# Minibinder mutants against the DCAP-2 Nudix domain

The starting design is a 65-residue minibinder that lays a strand and a helix against the Nudix hydrolase domain of the *Caenorhabditis elegans* m7GpppN-mRNA hydrolase DCAP-2.

Target: STVPTYGAILVDPEMDHVVLVQSYFAKGKNWGFPKGKINQAEPPRDAAIRETFEETGFDFGIYSEKEKKFQRFINDGMVRLYLVKNVPKDFNFQPQTRKEIRKIEWFKIDDLPTDKTDELPAYLQGNKF

Starting design: MKITRETKVTIKNGNIKETTKTVVRDDNGDDEFVDFITRDTDPSNVELLELAEVKQKIKFLKEVE

A model of the two together, with the target as the first chain:
Amino acid sequence: STVPTYGAILVDPEMDHVVLVQSYFAKGKNWGFPKGKINQAEPPRDAAIRETFEETGFDFGIYSEKEKKFQRFINDGMVRLYLVKNVPKDFNFQPQTRKEIRKIEWFKIDDLPTDKTDELPAYLQGNKF
Amino acid sequence: MKITRETKVTIKNGNIKETTKTVVRDDNGDDEFVDFITRDTDPSNVELLELAEVKQKIKFLKEVE
């Protein structure tokens, strides 16, 4: 798809953990950052706020608009993730859309796999990213 | 300080080429650093590119901040 997708990297105050979501519709039940396709005439940051809220219940629209942005292109499809700092670890994350998000959890950044041969720590065994 | 990273991944004939452009800007929006990193990416790691990029970028931010 060439439609841009927008989302967020929600990090705790120590910048040690991130929030990932697992969707019902993702093949293999993979964990990933909350994100989705931009609507027509929708500003990019608003798309990221909306998709993040729909998938996690967290509204970063009340935060500063000076978020750092991470962008990636795969076969000309663009993904942009807004880095949202100081997200409280005890926030009660809840999906706002029915039957799209199975789980929402904090993951330690250092434990995230970067290669399929990476050994996962015991608490992550059985998870797919 | 504002850091923008753009990663372009091109997939052709089973080969993956990943190019990352990193731009570090001061609070006035002026570029302080622009870097390009290009690497061939194992096709088996395509699903992990997003996590790998974020892990690398967070590590970079913690080192410069």
């Amino acid at each position: 798809s060439t439609v841009p997708t927008y989302g967020a990297i929600l990090v705790d105050p120590e910048m040690d953990h991130v929030v990932l979501v697992q969707s019902y519709f993702a093949k293999g039940k993979n964990w990933g950052f909350p994100k989705g396709k931009i609507n027509q005439a929708e500003p990019p940051r608003d798309a990221a706020i909306r998709e993040t809220f729909e998938e996690t219940g967290f509204d970063f629209g009340i935060y500063s608009e000076k978020e750092k942005k991470f962008q990636r292109f795969i076969n000309d499809g663009m993904v942009r993730l807004y880095l949202v700092k100081n997200v409280p670890k005890d926030f009660n994350f809840q999906p706002q859309t029915r039957k799209e998000i199975r789980k929402i959890e904090w993951f330690k950044i250092d434990d995230l796999p970067t290669d399929k041969t990476d050994e996962l720590p015991a608490y992550l065994q059985g998870n797919k990213f | 300080m504002k850091i923008t990273r753009e990663t372009k991944v091109t997939i052709k004939n089973g080969n993956i080429k990943e190019t990352t452009k990193t731009v570090v800007r001061d609070d006035n929006g002026d570029d302080e650093f622009v870097d390009f990193i290009t690497r061939d990416t194992d096709p088996s790691n395509v699903e992990l590119l997003e996590l790998a990029e974020v892990k690398q970028k967070i590590k970079f931010l913690k080192e410069v901040e």

The binder's first strand pairs, backbone to backbone, with target Gln71, Phe73 and Asn75. Its helix covers a hydrophobic patch that includes target Ile9, Phe33, Phe70 and Ile109, with salt bridges around the rim. Every structure here is predicted, and every binding outcome is inferred from those models without measurement.

## T7I and E53T

Carrying T7I and E53T, the binder is predicted to attach about as firmly as before, so the start remains the running best. Binder Ile7 gains contact with target Phe70 but loses the backbone hydrogen bond to Phe73. Binder Glu53 only grazes the target, so threonine has little to give up.

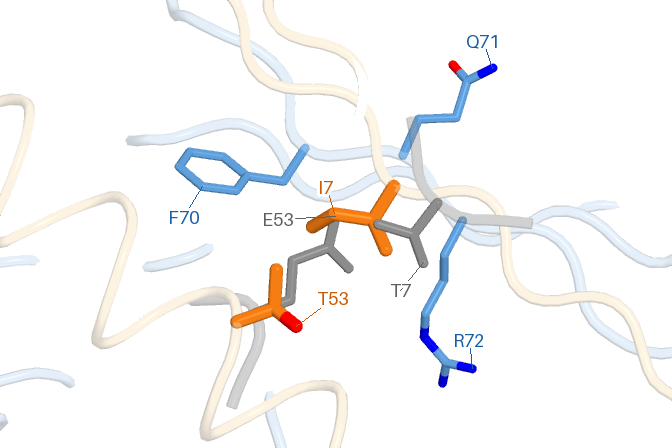
T7I and E53T beside target Phe70, Gln71 and Arg72, with old side chains gray, new ones orange and target residues blue. Only one of the repeated predictions is pictured each time, with dashes for its possible hydrogen bonds; the text goes by what most predictions agree on, which may be fewer bonds.

## E6Q and I58R

E6Q and I58R, placed in the running best, shift predicted binding unfavorably. Binder Glu6 originally rests on target Phe73, and binder Ile58 on target Met15 and Ile109. The mutant cannot be placed reliably, so its contacts are unknown. Putting arginine's charge against hydrophobic side chains is a plausible cause, though E6Q may contribute.

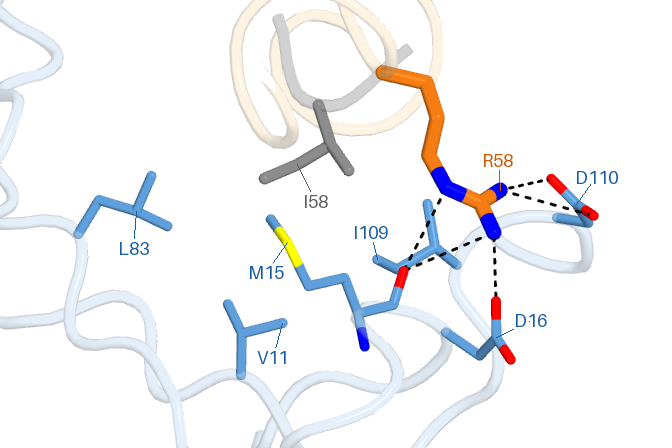
I58R among target Met15, Asp16, Ile109 and their neighbors.

## T7W and V54F

With T7W and V54F, modelled binding is essentially untouched. Binder Phe54 reaches target Val11, Val18, Ile109 and Leu112 but leaves Phe70, while binder Trp7 loses the strand pairing that threonine makes. Gains and losses may cancel, and neither mutation is kept.

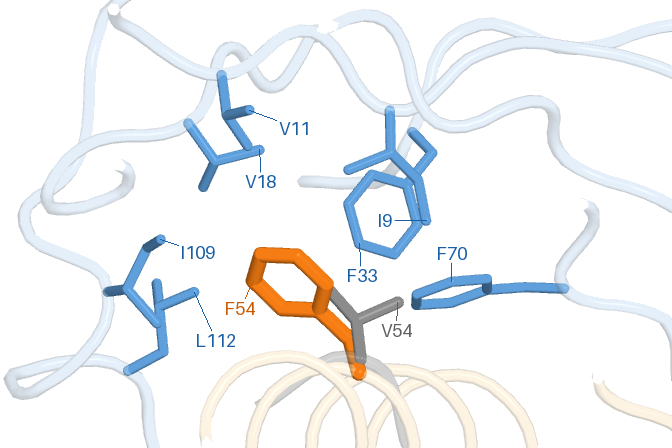
V54F with target Ile9, Val11, Val18, Phe33, Phe70, Ile109 and Leu112.

## L49H and A52E

A binder bearing L49H and A52E is expected to hold with about equal firmness, and the running best stands. Binder position 49 trades a backbone hydrogen bond to target Arg72 for contact with Ile74. Binder position 52 meets target Thr114 as either alanine or glutamate, which suggests room for a longer side chain.

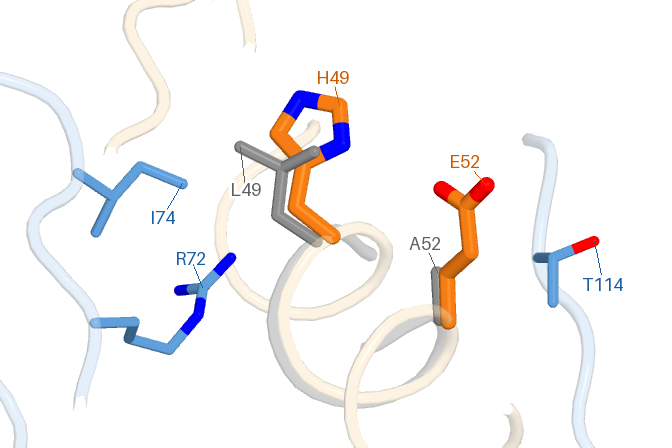
L49H and A52E near target Arg72, Ile74 and Thr114.

## T38V and K57F

T38V and K57F shift predicted binding very favorably, and this mutant becomes the running best. Where binder Lys57 touches only target Phe70, Phe57 nestles among target Ile9, Lys68, Lys69, Phe70 and Leu83. An aromatic ring probably suits this site, since even its lysines offer nonpolar stems.

The pose also moves. Binder Val38, at a position that previously has no lasting contact, now pairs with target Gln71 and Phe73, and binder Val34 pairs with target Glu67. The binder's third strand thus lines the target's strand. This mutant alone cannot divide the credit between its mutations.

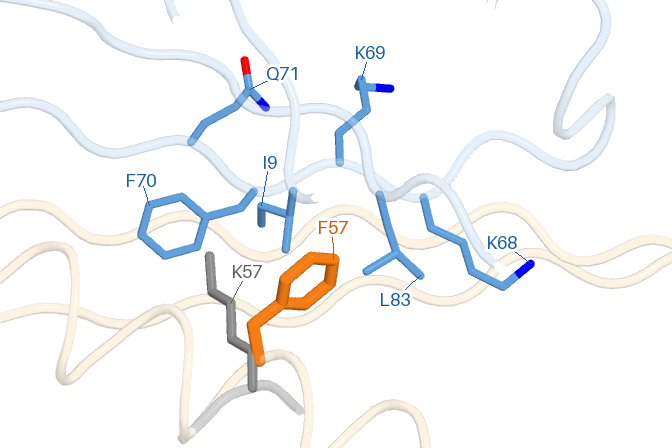
K57F with target Ile9, Lys68, Lys69, Phe70, Gln71 and Leu83.

## D30T and I58L

If D30T and I58L are made, binding is expected to be compromised. Binder position 30 stays peripheral, while Leu58 adds target Ile9 and Met15 to its contact with Ile109. Farther along the helix, binder Leu48 lets go of target Thr114, Asp115 and Lys116. Leucine's different branching may reseat the helix at that loop's expense. Both mutations are dropped.

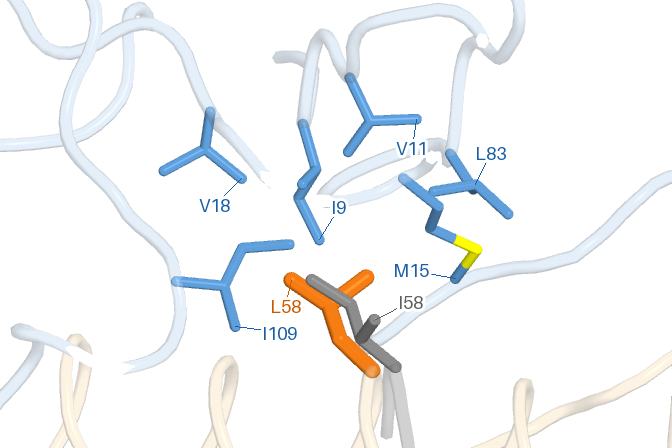
I58L among target Ile9, Met15, Ile109 and nearby residues.

## D31I and V54I

Carrying D31I and V54I, the binder is predicted to attach more firmly, and both are carried forward. Binder Ile54 keeps valine's partners, target Ile9, Phe33 and Phe70, and its extra carbon may fill the space better. Binder Ile31 eases away from target Lys66, which forms a salt bridge with binder Glu32. Target Arg72 switches its salt bridge from binder Glu50 to Glu53. Either mutation could be responsible.

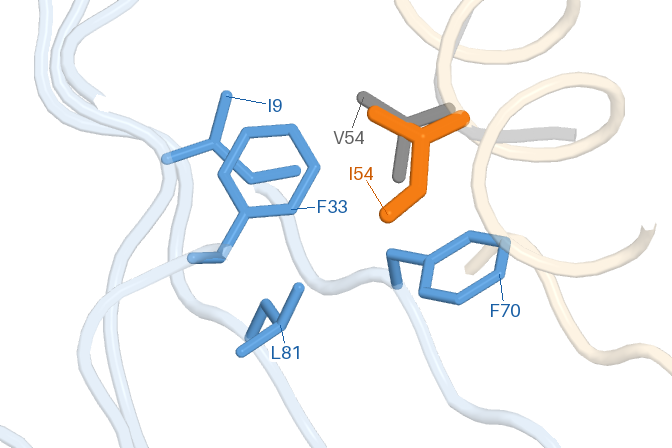
V54I with target Ile9, Phe33, Phe70 and Leu81.

## V34I and L49K

Adding V34I and L49K shifts computed binding favorably, giving a new running best. Like valine, binder Ile34 pairs with target Glu67 and Lys69 and leans on Lys68. Binder Lys49 lies against target Arg72 despite their like charges, and binder Asn45 gains a hydrogen bond to target Lys116. These contacts do not clearly explain the gain.

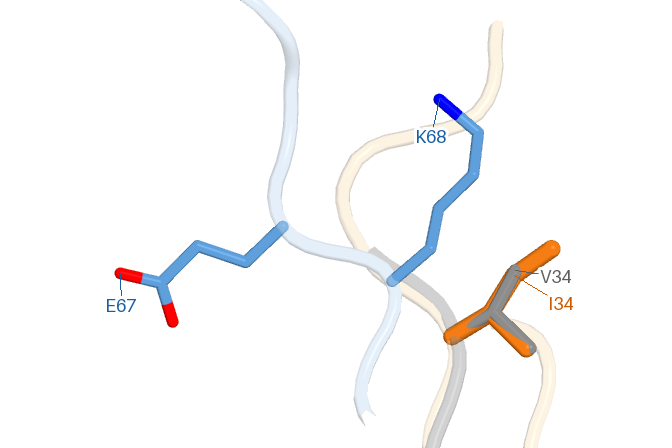
V34I beside target Glu67 and Lys68.

## F57M and L61I

With F57M and L61I, predicted binding is about unchanged, and neither is kept. Binder Met57 retains all of the ring's partners except target Ile9, and binder Ile61 adds target Met15. Long, flexible methionine seems a workable substitute, at least in this pairing.

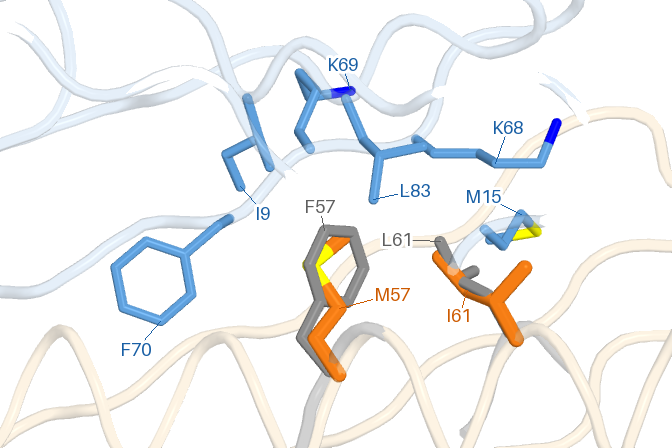
F57M and L61I with target Ile9, Met15, Lys68, Lys69, Phe70 and Leu83.

## I34V and R39Y

The mutant carrying I34V and R39Y is expected to attach about as firmly as the running best, which stays. Binder Val34 preserves the backbone pairing, and binder Tyr39 only brushes target Phe73, where arginine makes fuller contact. The tolerated reversal hints that L49K matters more than V34I, although neither is tested alone.

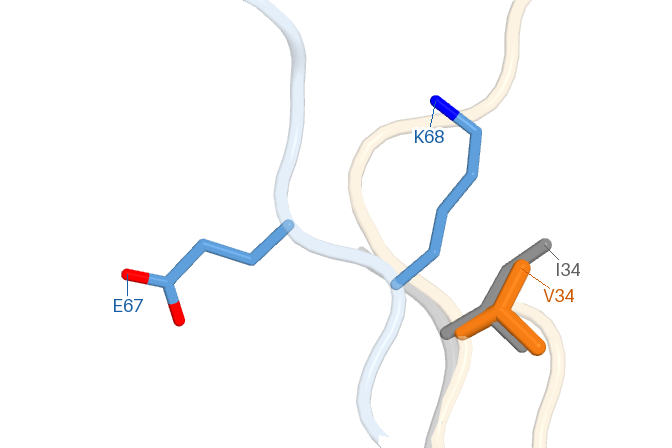
I34V beside target Glu67 and Lys68.

## D42A and F57L

D42A and F57L, placed in the running best, shift predicted binding very unfavorably. Binder position 42 hardly reaches target Ile74 either way. Binder Leu57 keeps only target Leu83, losing Ile9, Lys68, Lys69 and Phe70, and binder Lys55 loses its hydrogen bond to the backbone of target Ile109. Leucine is hydrophobic but apparently lacks the reach to span this site.

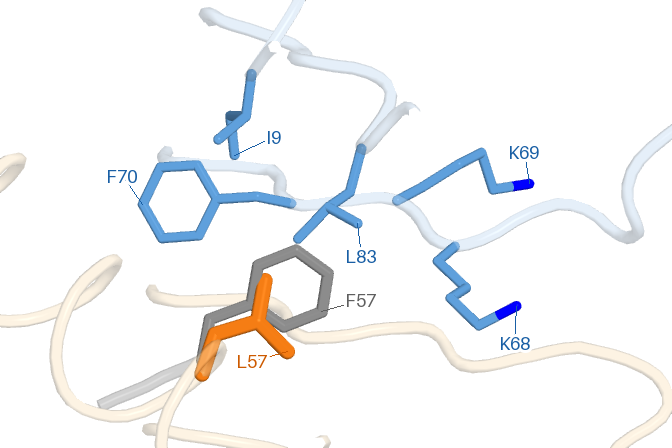
F57L with target Ile9, Lys68, Lys69, Phe70 and Leu83.

## I37T and P43V

If I37T and P43V are made, binding is expected to stay much the same. Binder Thr37 still lies on target Gln71 and Phe73 and adds a hydrogen bond to Gln71, while binder Val43 settles against target Ile74. The new bond may merely replace one to water. Neither mutation is retained.

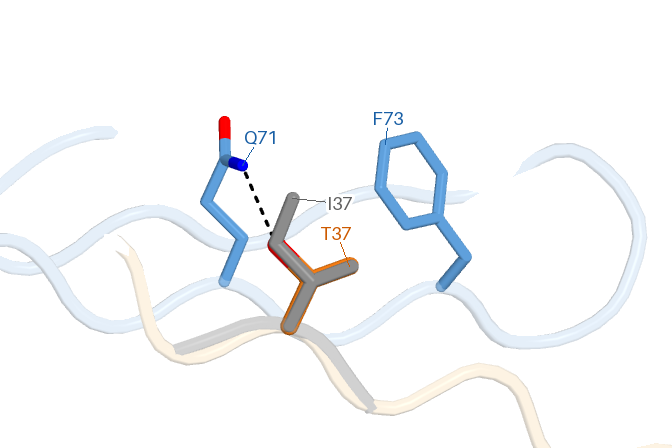
I37T beside target Gln71 and Phe73.

## E53P and F57E

Carrying E53P and F57E, the binder is predicted to attach far less firmly, and no trustworthy pose emerges. Proline removes the charge that links binder Glu53 to target Arg72 and, lacking a backbone NH, tends to break helices. Glutamate puts a charge where binder Phe57 meets target Ile9, Phe70 and Leu83. Either could account for the loss.

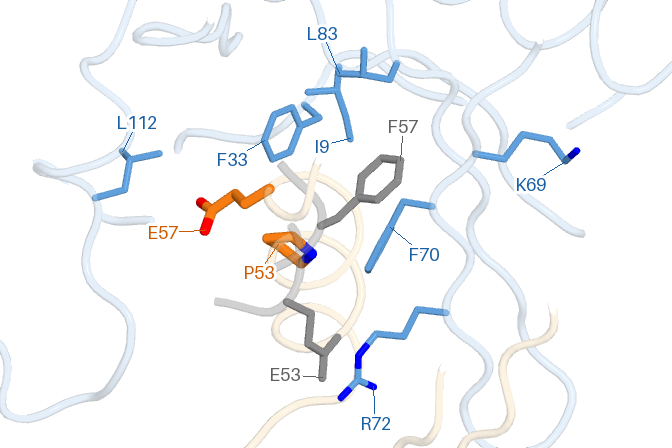
F57E and E53P laid onto the earlier design's pose, near target Ile9, Phe70, Arg72 and Leu83.

## F33H and E53Y

F33H and E53Y leave modelled binding about where it is and are not kept. Binder His33 moves against target Glu67. Binder Tyr53 stays on target Phe70 but gives up the salt bridge to Arg72, which binder Glu50 takes over, perhaps compensating.

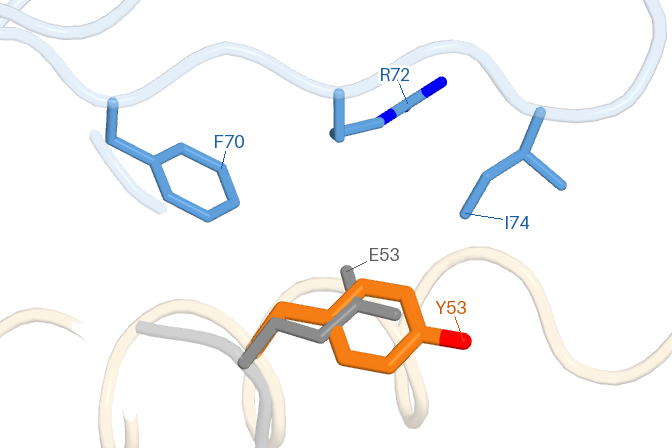
E53Y near target Phe70, Arg72 and Ile74.

## N45F and F57L

With N45F and F57L, predicted binding is compromised. Binder Phe45 still touches target Lys116 but loses the hydrogen bond, and binder Leu57 again reaches only target Leu83. A loss alongside two different companion mutations points to F57L, though this drop is smaller than the one with D42A.

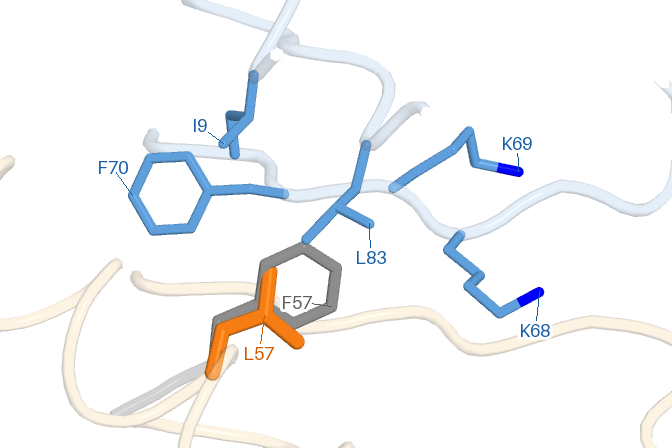
F57L amid target Ile9, Lys68, Lys69, Phe70 and Leu83.

## F33R and E50M

A binder bearing F33R and E50M is expected to hold with similar firmness, so neither is adopted. Binder Arg33 stays at the margin. Binder Met50 exchanges a salt bridge with target Lys35 for contact with Arg72 and Val79, while binder Asp40 loses its backbone pairing with target Phe73. The trade appears roughly even.

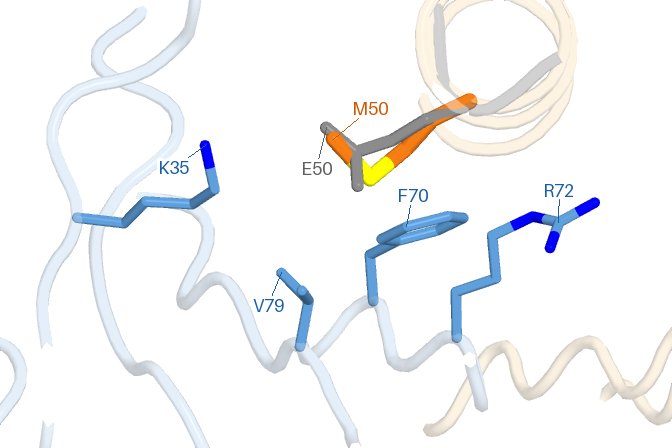
E50M with target Lys35, Phe70, Arg72 and Val79.

## The resulting design and what the target favors

The overall best carries D31I, V34I, T38V, L49K, V54I and K57F. It is predicted to bind far better than the start, with a confidently modelled interface.

Final design: MKITRETKVTIKNGNIKETTKTVVRDDNGDIEFIDFIVRDTDPSNVELKELAEIKQFIKFLKEVE

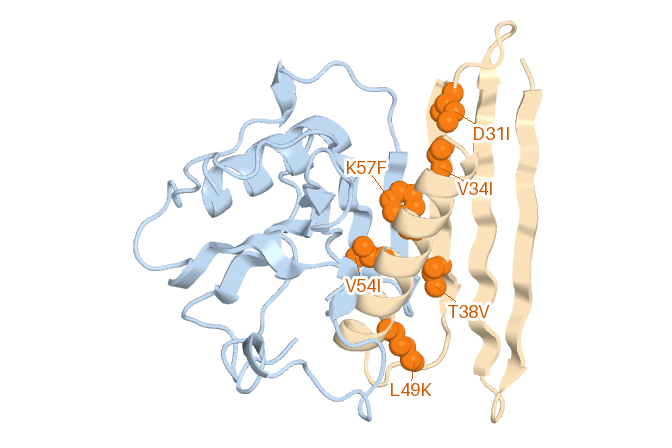
The final complex, with the target pale blue, the binder pale orange and side chains that differ from the start as orange spheres.

The predictions favor a binder strand that pairs with target Glu67, Lys69, Gln71 and Phe73 through binder positions 34, 36, 38 and 40. Valine or isoleucine serves at 34, and valine, a good strand former, accompanies the pairing at 38.

On the binder's helix, they favor a far-reaching nonpolar side chain at 57, phenylalanine or possibly methionine, against target Phe70 and Leu83. Binder Leu48, Leu51, Ile54, Ile58 and Leu61 complete the hydrophobic face. Around it, binder Lys55 bonds to the target's backbone, and a glutamate at binder position 50 or 53 pairs with target Arg72. Binder positions 33, 37, 39 and 43 tolerate the changes tried.

The paired mutants argue against leucine or glutamate at binder position 57, arginine or leucine at 58, and proline within the helix.